# Shaping a minibinder against a retrotransposon gag domain protein

The starting design is a 75-residue minibinder that rests its first and third helices against a Retrotrans gag domain-containing protein from Abeliophyllum distichum. The structures and binding effects described here are all computed, not measured.

Target sequence, possibly one domain of the protein: MGARTRSTPKERLISIKQGRTETLRSYMDRFSKRIVEVDKISDDAALMAVLSGLRTRTRFWWSVHEDGPATYQDFLVRAKKHIGAEEATSDQENDRPDRKDSTKGKEKDLKN

Starting design: NSSEEDAREIFRFMIEDLRKLVESDIDDPEARKKLLKRIENMKKIKDDGGRLRAYRKLNAKIVRVIRKERKKRAQ

Predicted structure:
Amino acid sequence: MGARTRSTPKERLISIKQGRTETLRSYMDRFSKRIVEVDKISDDAALMAVLSGLRTRTRFWWSVHEDGPATYQDFLVRAKKHIGAEEATSDQENDRPDRKDSTKGKEKDLKN
Amino acid sequence: NSSEEDAREIFRFMIEDLRKLVESDIDDPEARKKLLKRIENMKKIKDDGGRLRAYRKLNAKIVRVIRKERKKRAQ
């Protein structure tokens, strides 16, 4: 462990992308934490960045793309509402074919 | 460093994301060519409000084309 913190480059907002299995809540937590660390950013730019990082073709993605929020605050309100609904229903979507990065991380369950 | 530089960089990535979506999810070569040209024309927009509006409009159009292609392929 370093005696003095070696500052790693700040992860840029545009690099924060919602993972294929990442919940909206997890993505928003990461995005919100990073935006506090960035110098002042305009509301329009923040909105553009957070929209750019959403996983495509989720229920939330369809919602905000058919009727896009006008401001970052509007987006946050919608995200909070969707997160609440998601937790109440435990809606999980796995096995999405829109991206084949790697094999599914299968568990070591049965071996000889 | 400046907020304007950050906004330009974000917009550049938004344009790239739209292009990737068109290239990966739209099979019709005429629709793909038309949409890619519209995406390229977005680069001329300089203000964040205009960029956001253009992104929202073009994204909605791309989404609609994708849905139509998938419905047609399913039948």
């Amino acid at each position: 462990m370093g005696a003095r913190t070696r500052s790693t480059p700040k992860e840029r907002l545009i690099s924060i992308k919602q993972g294929r299995t990442e919940t909206l809540r997890s993505y928003m937590d990461r995005f919100s934490k990073r935006i506090v660390e960035v110098d002042k950013i305009s509301d329009d730019a923040a909105l553009m960045a957070v929209l750019s990082g959403l996983r495509t073709r989720t229920r939330f993605w369809w919602s905000v793309h058919e009727d896009g929020p006008a401001t970052y605050q509007d987006f946050l309100v919608r995200a909070k509402k969707h997160i609440g609904a998601e937790e109440a229903t435990s809606d999980q979507e796995n096995d999405r074919p829109d991206r084949k990065d790697s094999t599914k991380g299968k568990e070591k369950d049965l071996k000889n | 460093n400046s907020s304007e530089e950050d906004a330009r960089e974000i917009f550049r990535f938004m344009i790239e994301d739209l292009r990737k979506l068109v290239e990966s999810d739209i099979d019709d070569p005429e629709a793909r060519k038309k949409l890619l040209k519209r995406i390229e024309n977005m680069k001329k927009i300089k203000d964040d409000g205009g960029r956001l509006r253009a992104y929202r409009k073009l994204n909605a159009k791309i989404v609609r084309v994708i849905r139509k292609e998938r419905k047609k392929r399913a039948q």

On the binder's first helix, I10, F13 and M14 cover a hydrophobic patch formed by target I14, M48 and A49. Along the same helix, E9, D17 and D25 make salt bridges with target R12, K17 and R57, respectively. The third helix runs from D48, hydrogen-bonded to target S42, past L52, which meets target L47 and M48, to V63 and R67 beside target W62.

Each step makes a substitution in the running best, the design with the highest predicted affinity so far, and is compared with it.

## 1. What does N59Q do to the starting design?

Prediction: Affinity falls. On the binder's third helix, N59 lies against target H65 and hydrogen-bonds to it. With glutamine, no reliable placement of the binder emerges. The amide is still there but sits one carbon farther out, which suggests that reach matters here.

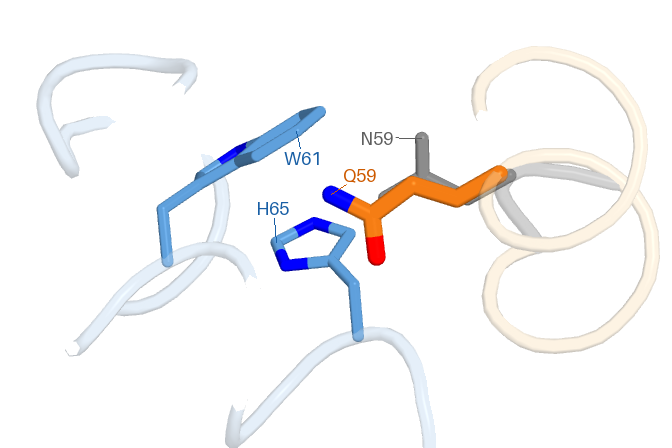
N59Q near target W61 and H65, with the variant laid onto the earlier pose, the old side chain gray, the new one orange and target residues blue. Only one of the repeated predictions is pictured each time, with dashes for its possible hydrogen bonds; a bond that most other predictions lack is treated as absent in the text.

## 2. How does E9M fare?

Prediction: Here affinity drops. The glutamate, on the first helix, forms a salt bridge with target R12, whereas the methionine variant has no dependable pose. A neutral side chain cannot balance the arginine's charge, a likely reason for the loss.

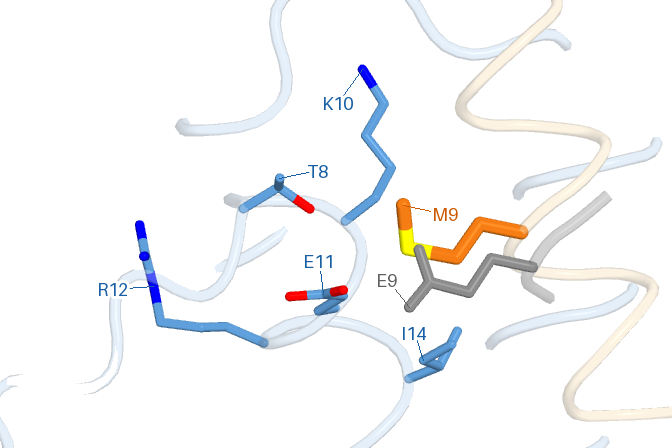
E9M with target K10, E11, R12 and I14.

## 3. What follows from A60M?

Prediction: Affinity stays about level. Alanine on the third helix only grazes target H65, and methionine does little more than brush H65 and E66. Binder R56 meanwhile loses its hydrogen bond to the backbone of target G68. The longer side chain seems to find no pocket to fill.

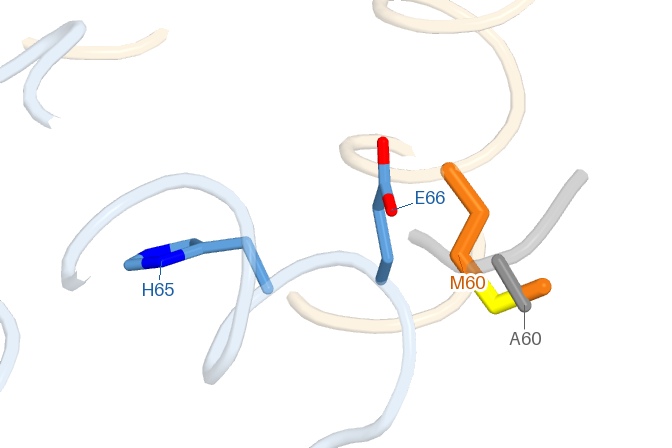
A60M beside target H65 and E66.

## 4. Does R51Y change anything?

Prediction: There is little change in affinity. Tyrosine on the third helix settles against target M48, which arginine hardly reaches. Binder E9 and F11 also gain contacts, but D48 loses its hydrogen bond to target S42 and R56 loses packing against target G68. The gains and losses may cancel.

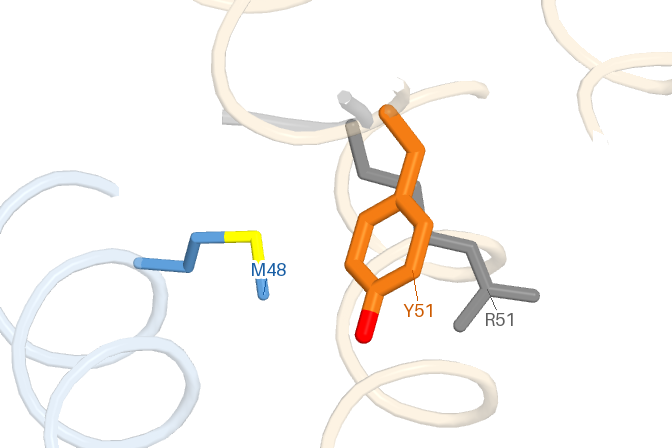
R51Y next to target M48.

## 5. What happens with R67F?

Prediction: The substitution lowers affinity. Late in the third helix, arginine both leans on target W62 and forms a salt bridge with target E66. Phenylalanine could in principle stack with the tryptophan but has no charge to offer, and the complex becomes uncertain.

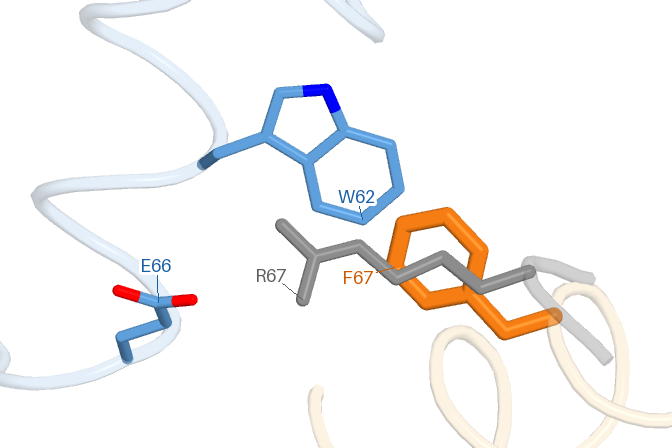
R67F with target W62 and E66.

## 6. What about R67Y?

Prediction: Affinity falls again, and the pose is once more unreliable. Tyrosine adds a hydroxyl that can donate a hydrogen bond, yet it too is uncharged. Together, the two aromatic variants suggest that the site between target W62 and E66 suits arginine's flexible chain and positive tip.

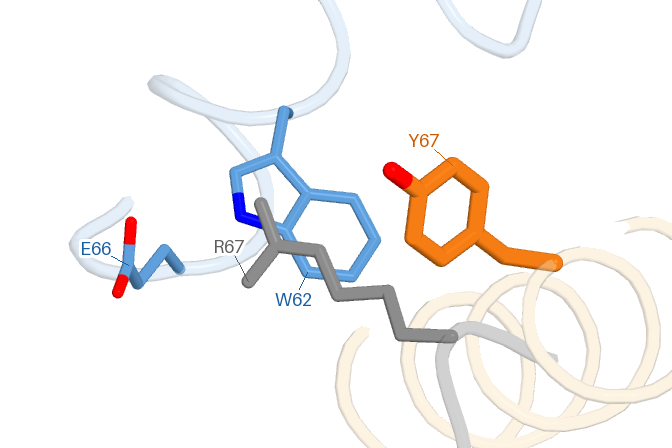
R67Y with target W62 and E66.

## 7. Where does M14H lead?

Prediction: Affinity is essentially unchanged. Methionine on the first helix contacts target M48, while histidine also reaches L51 and S52 and hydrogen-bonds to the M48 backbone. Some packing is gained elsewhere, but binder D17, D48 and N59 lose their hydrogen bonds to the target, perhaps offsetting the benefit.

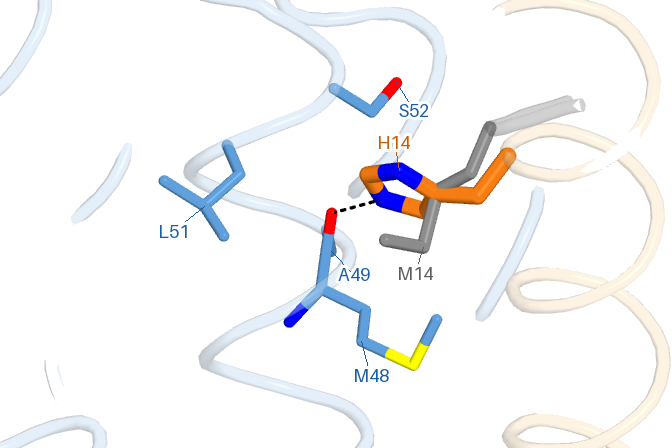
M14H among target M48, A49, L51 and S52.

## 8. What is the effect of D6L?

Prediction: Affinity holds roughly steady. Aspartate, early in the first helix, just skims target V38, whereas leucine nestles against target K10, I14 and I41. The added hydrophobic contact may be paid for by the hydrogen bonds that binder D17 and R56 lose. The starting design remains the running best.

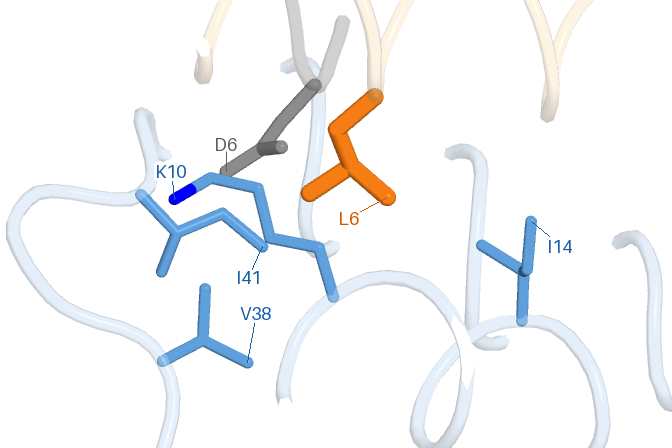
D6L among target K10, I14, V38 and I41.

## 9. How does D17Q compare?

Prediction: Affinity rises, and D17Q is carried forward. Aspartate on the first helix has a salt bridge with target K17 and a hydrogen bond to target S52. Glutamine gives up the bridge, instead lying against S52 and bonding to its backbone. Binder F13 now meets K17, and R56 shifts its packing from target G68 to A70. Unlike aspartate, the amide can donate a hydrogen bond, which may suit this spot better than a charge.

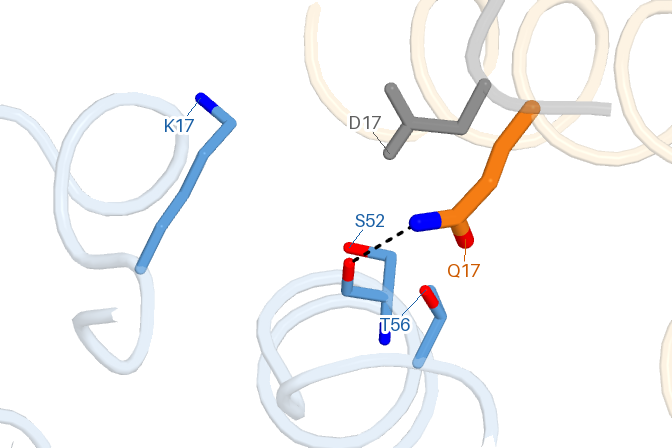
D17Q with target K17, S52 and T56.

## 10. What does G49H bring?

Prediction: Affinity rises sharply, and the running best becomes D17Q/G49H. The glycine backbone, early in the third helix, hydrogen-bonds to target D44, while histidine makes only glancing contact with that residue. Binder R56 gains packing against target P69. These contacts do not explain so large a gain. Replacing a flexible glycine might steady the helix.

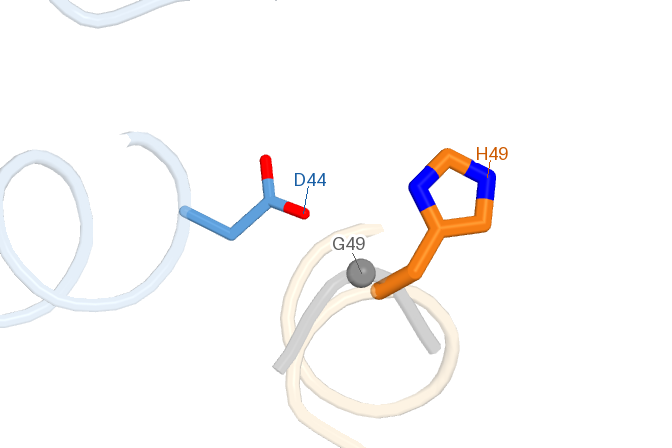
G49H beside target D44.

## 11. What comes of I10L?

Prediction: A large fall in affinity follows. Leucine on the first helix meets the same target residues as isoleucine, namely I14, M48 and A49, and binder E9 even gains contact with I14. The contacts therefore leave the loss unexplained. Possibly this patch fits isoleucine's branch near the backbone better than leucine's branch farther out.

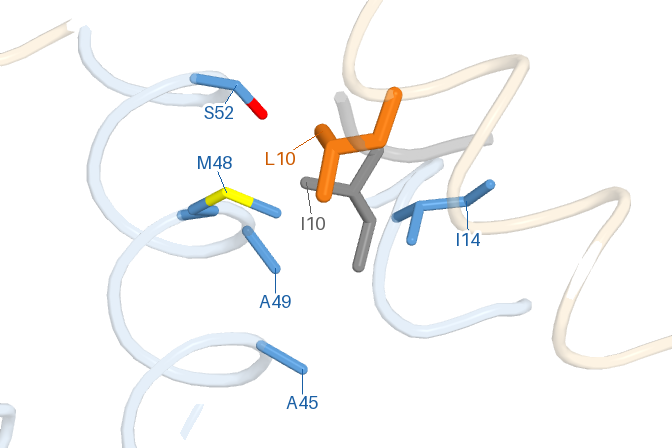
I10L facing target I14, A45, M48, A49 and S52.

## 12. How does M14L turn out?

Prediction: Affinity goes up, making D17Q/G49H/M14L the running best. Leucine keeps methionine's contact with target M48 and adds one with S52, with no changes elsewhere. A compact, less flexible hydrophobic side chain plausibly sits more snugly against this target helix.

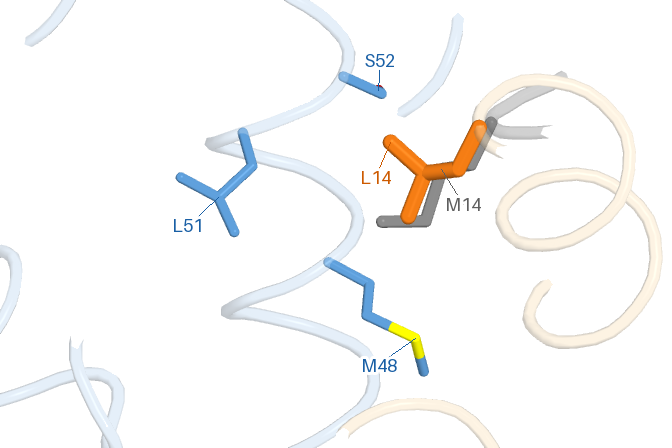
M14L with target M48, L51 and S52.

## 13. What does S3D do?

Prediction: Affinity declines. Serine, near the start of the first helix, is scarcely in contact with target K40. Aspartate rests against that lysine but forms no salt bridge, despite their opposite charges. The contacts give no clear reason for the fall.

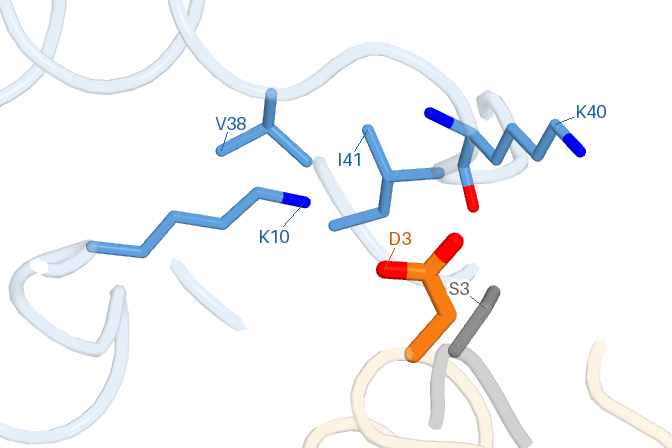
S3D near target K10, V38, K40 and I41.

## 14. Does A60S make a difference?

Prediction: Affinity is much the same. Alanine lightly brushes target H65 and E66, and serine adds a hydrogen bond to the E66 backbone. Since methionine also has little effect here, this position probably lies at the rim of the interface, where water competes for such bonds.

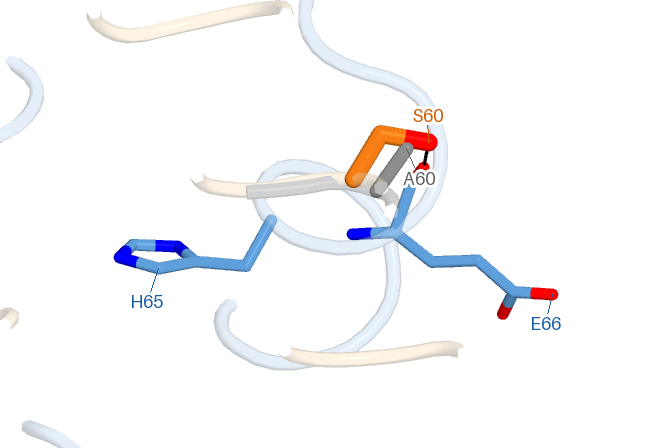
A60S beside target H65 and E66.

## 15. What happens with H49W?

Prediction: Affinity plunges. Histidine has only a faint contact with target D44, yet with tryptophan the binder can no longer be placed with confidence. Histidine's advantage over glycine is thus unlikely to come from bulk alone, and the larger, more hydrophobic ring may not suit the space beside the aspartate.

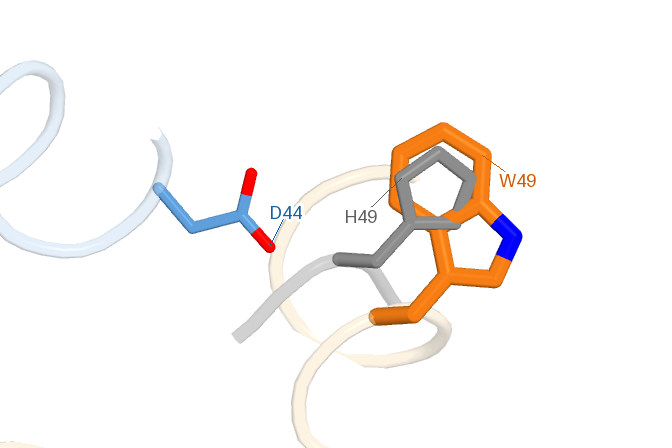
H49W beside target D44.

## 16. How does D25N fare?

Prediction: The fall in affinity is steep. Aspartate at the end of the first helix forms a salt bridge with target R57, which asparagine hardly reaches. Neighboring binder S24 loses its hydrogen bond to R57 as well. Because the two side chains are so alike in shape, the negative charge is probably what matters.

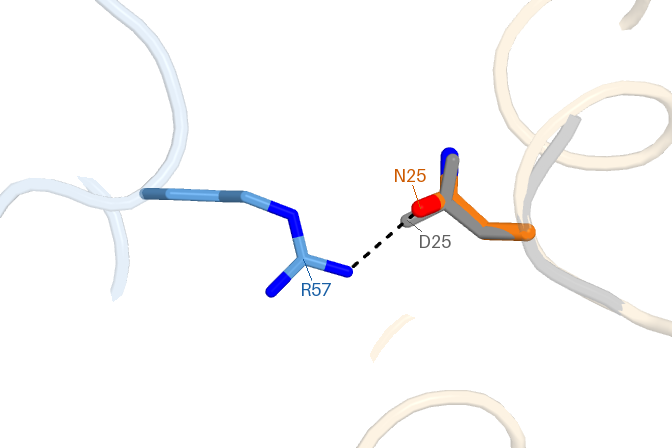
D25N near target R57, with the old binder laid onto the new pose.

## 17. What follows from F11M?

Prediction: Affinity falls a long way. Methionine on the first helix makes closer contact with target M48 than phenylalanine does, and binder R56 gains a hydrogen bond to the target A70 backbone. However, binder D48, R51 and L52 lose contacts with target S42, M48 and L47, respectively. The ring may serve mainly to hold the third helix in position.

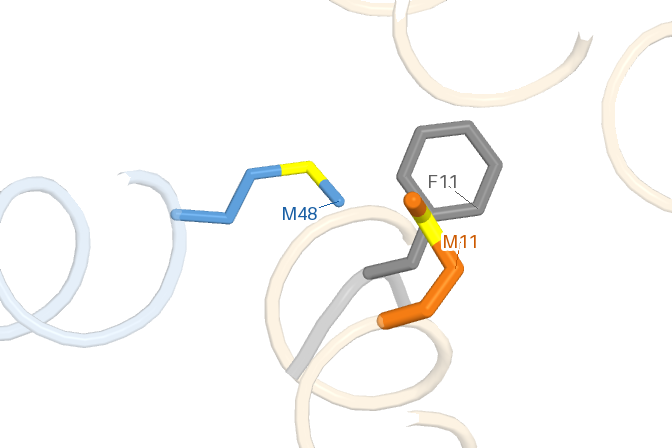
F11M next to target M48.

## 18. What is the effect of L14N?

Prediction: Affinity goes down. Asparagine still touches target M48 and hydrogen-bonds to its backbone, but lacks leucine's contact with S52. Binder D6, I10 and F11 gain packing, while D6 loses a salt bridge with target R12, and F13 and R51 lose contacts. As with histidine, a backbone hydrogen bond brings no net gain, so leucine's nonpolar fit seems more valuable.

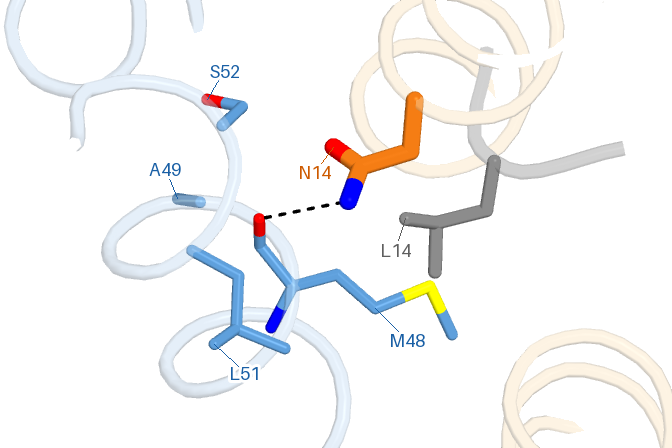
L14N among target M48, A49, L51 and S52.

## 19. Where does D48L lead?

Prediction: Affinity drops heavily. Aspartate at the start of the third helix hydrogen-bonds to target S42. Leucine cannot, and lies against target D44 and A45 instead. Binder Q17 also loses its bond to the target S52 backbone, and F13 and R51 lose packing. This polar contact may anchor the alignment of both helices.

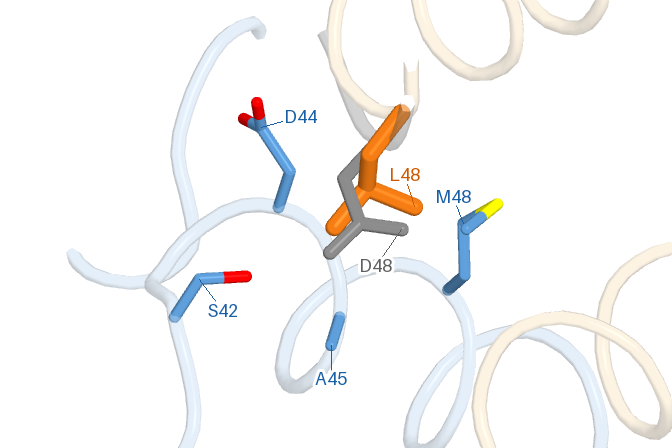
D48L with target S42, D44, A45 and M48.

## Which design comes out best?

The overall best is M14L/D17Q/G49H. Its predicted affinity is far above that of the start, and its interface is modelled with confidence.

Final design: NSSEEDAREIFRFLIEQLRKLVESDIDDPEARKKLLKRIENMKKIKDDHGRLRAYRKLNAKIVRVIRKERKKRAQ

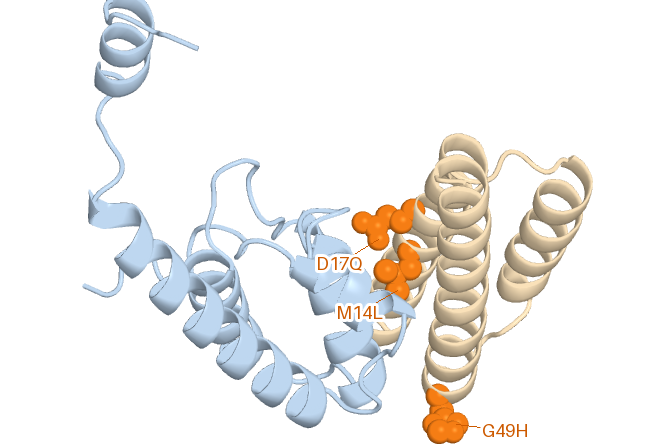
The whole final complex, with the target pale blue, the binder pale orange and the side chains that differ from the start as orange spheres.

## What does this target want from a binder?

The predictions favor a closely fitted hydrophobic center over target I14, M48 and A49. On the binder, that means isoleucine at position 10 and leucine at 14, with F11 apparently lending support and L52 covering the patch from the third helix. Beside this center, glutamine at 17 is preferred to aspartate and bonds to the target S52 backbone.

Around the edge, the predictions favor specific polar partners: binder E9 for target R12, D25 for R57, D48 for S42, N59 for H65, and R67 for E66. Histidine is the best residue tried at binder position 49, although its contacts do not show why. Binder positions 6, 51 and 60 tolerate the substitutions tried there without a predicted gain.

The changes to avoid, on these predictions, are removing the charge at binder position 9, 25, 48 or 67, lengthening N59, and placing tryptophan at 49, asparagine at 14 or aspartate at 3. Even conservative-looking swaps such as I10L and F11M carry a large predicted cost, so a new contact is best judged alongside the ones it disturbs.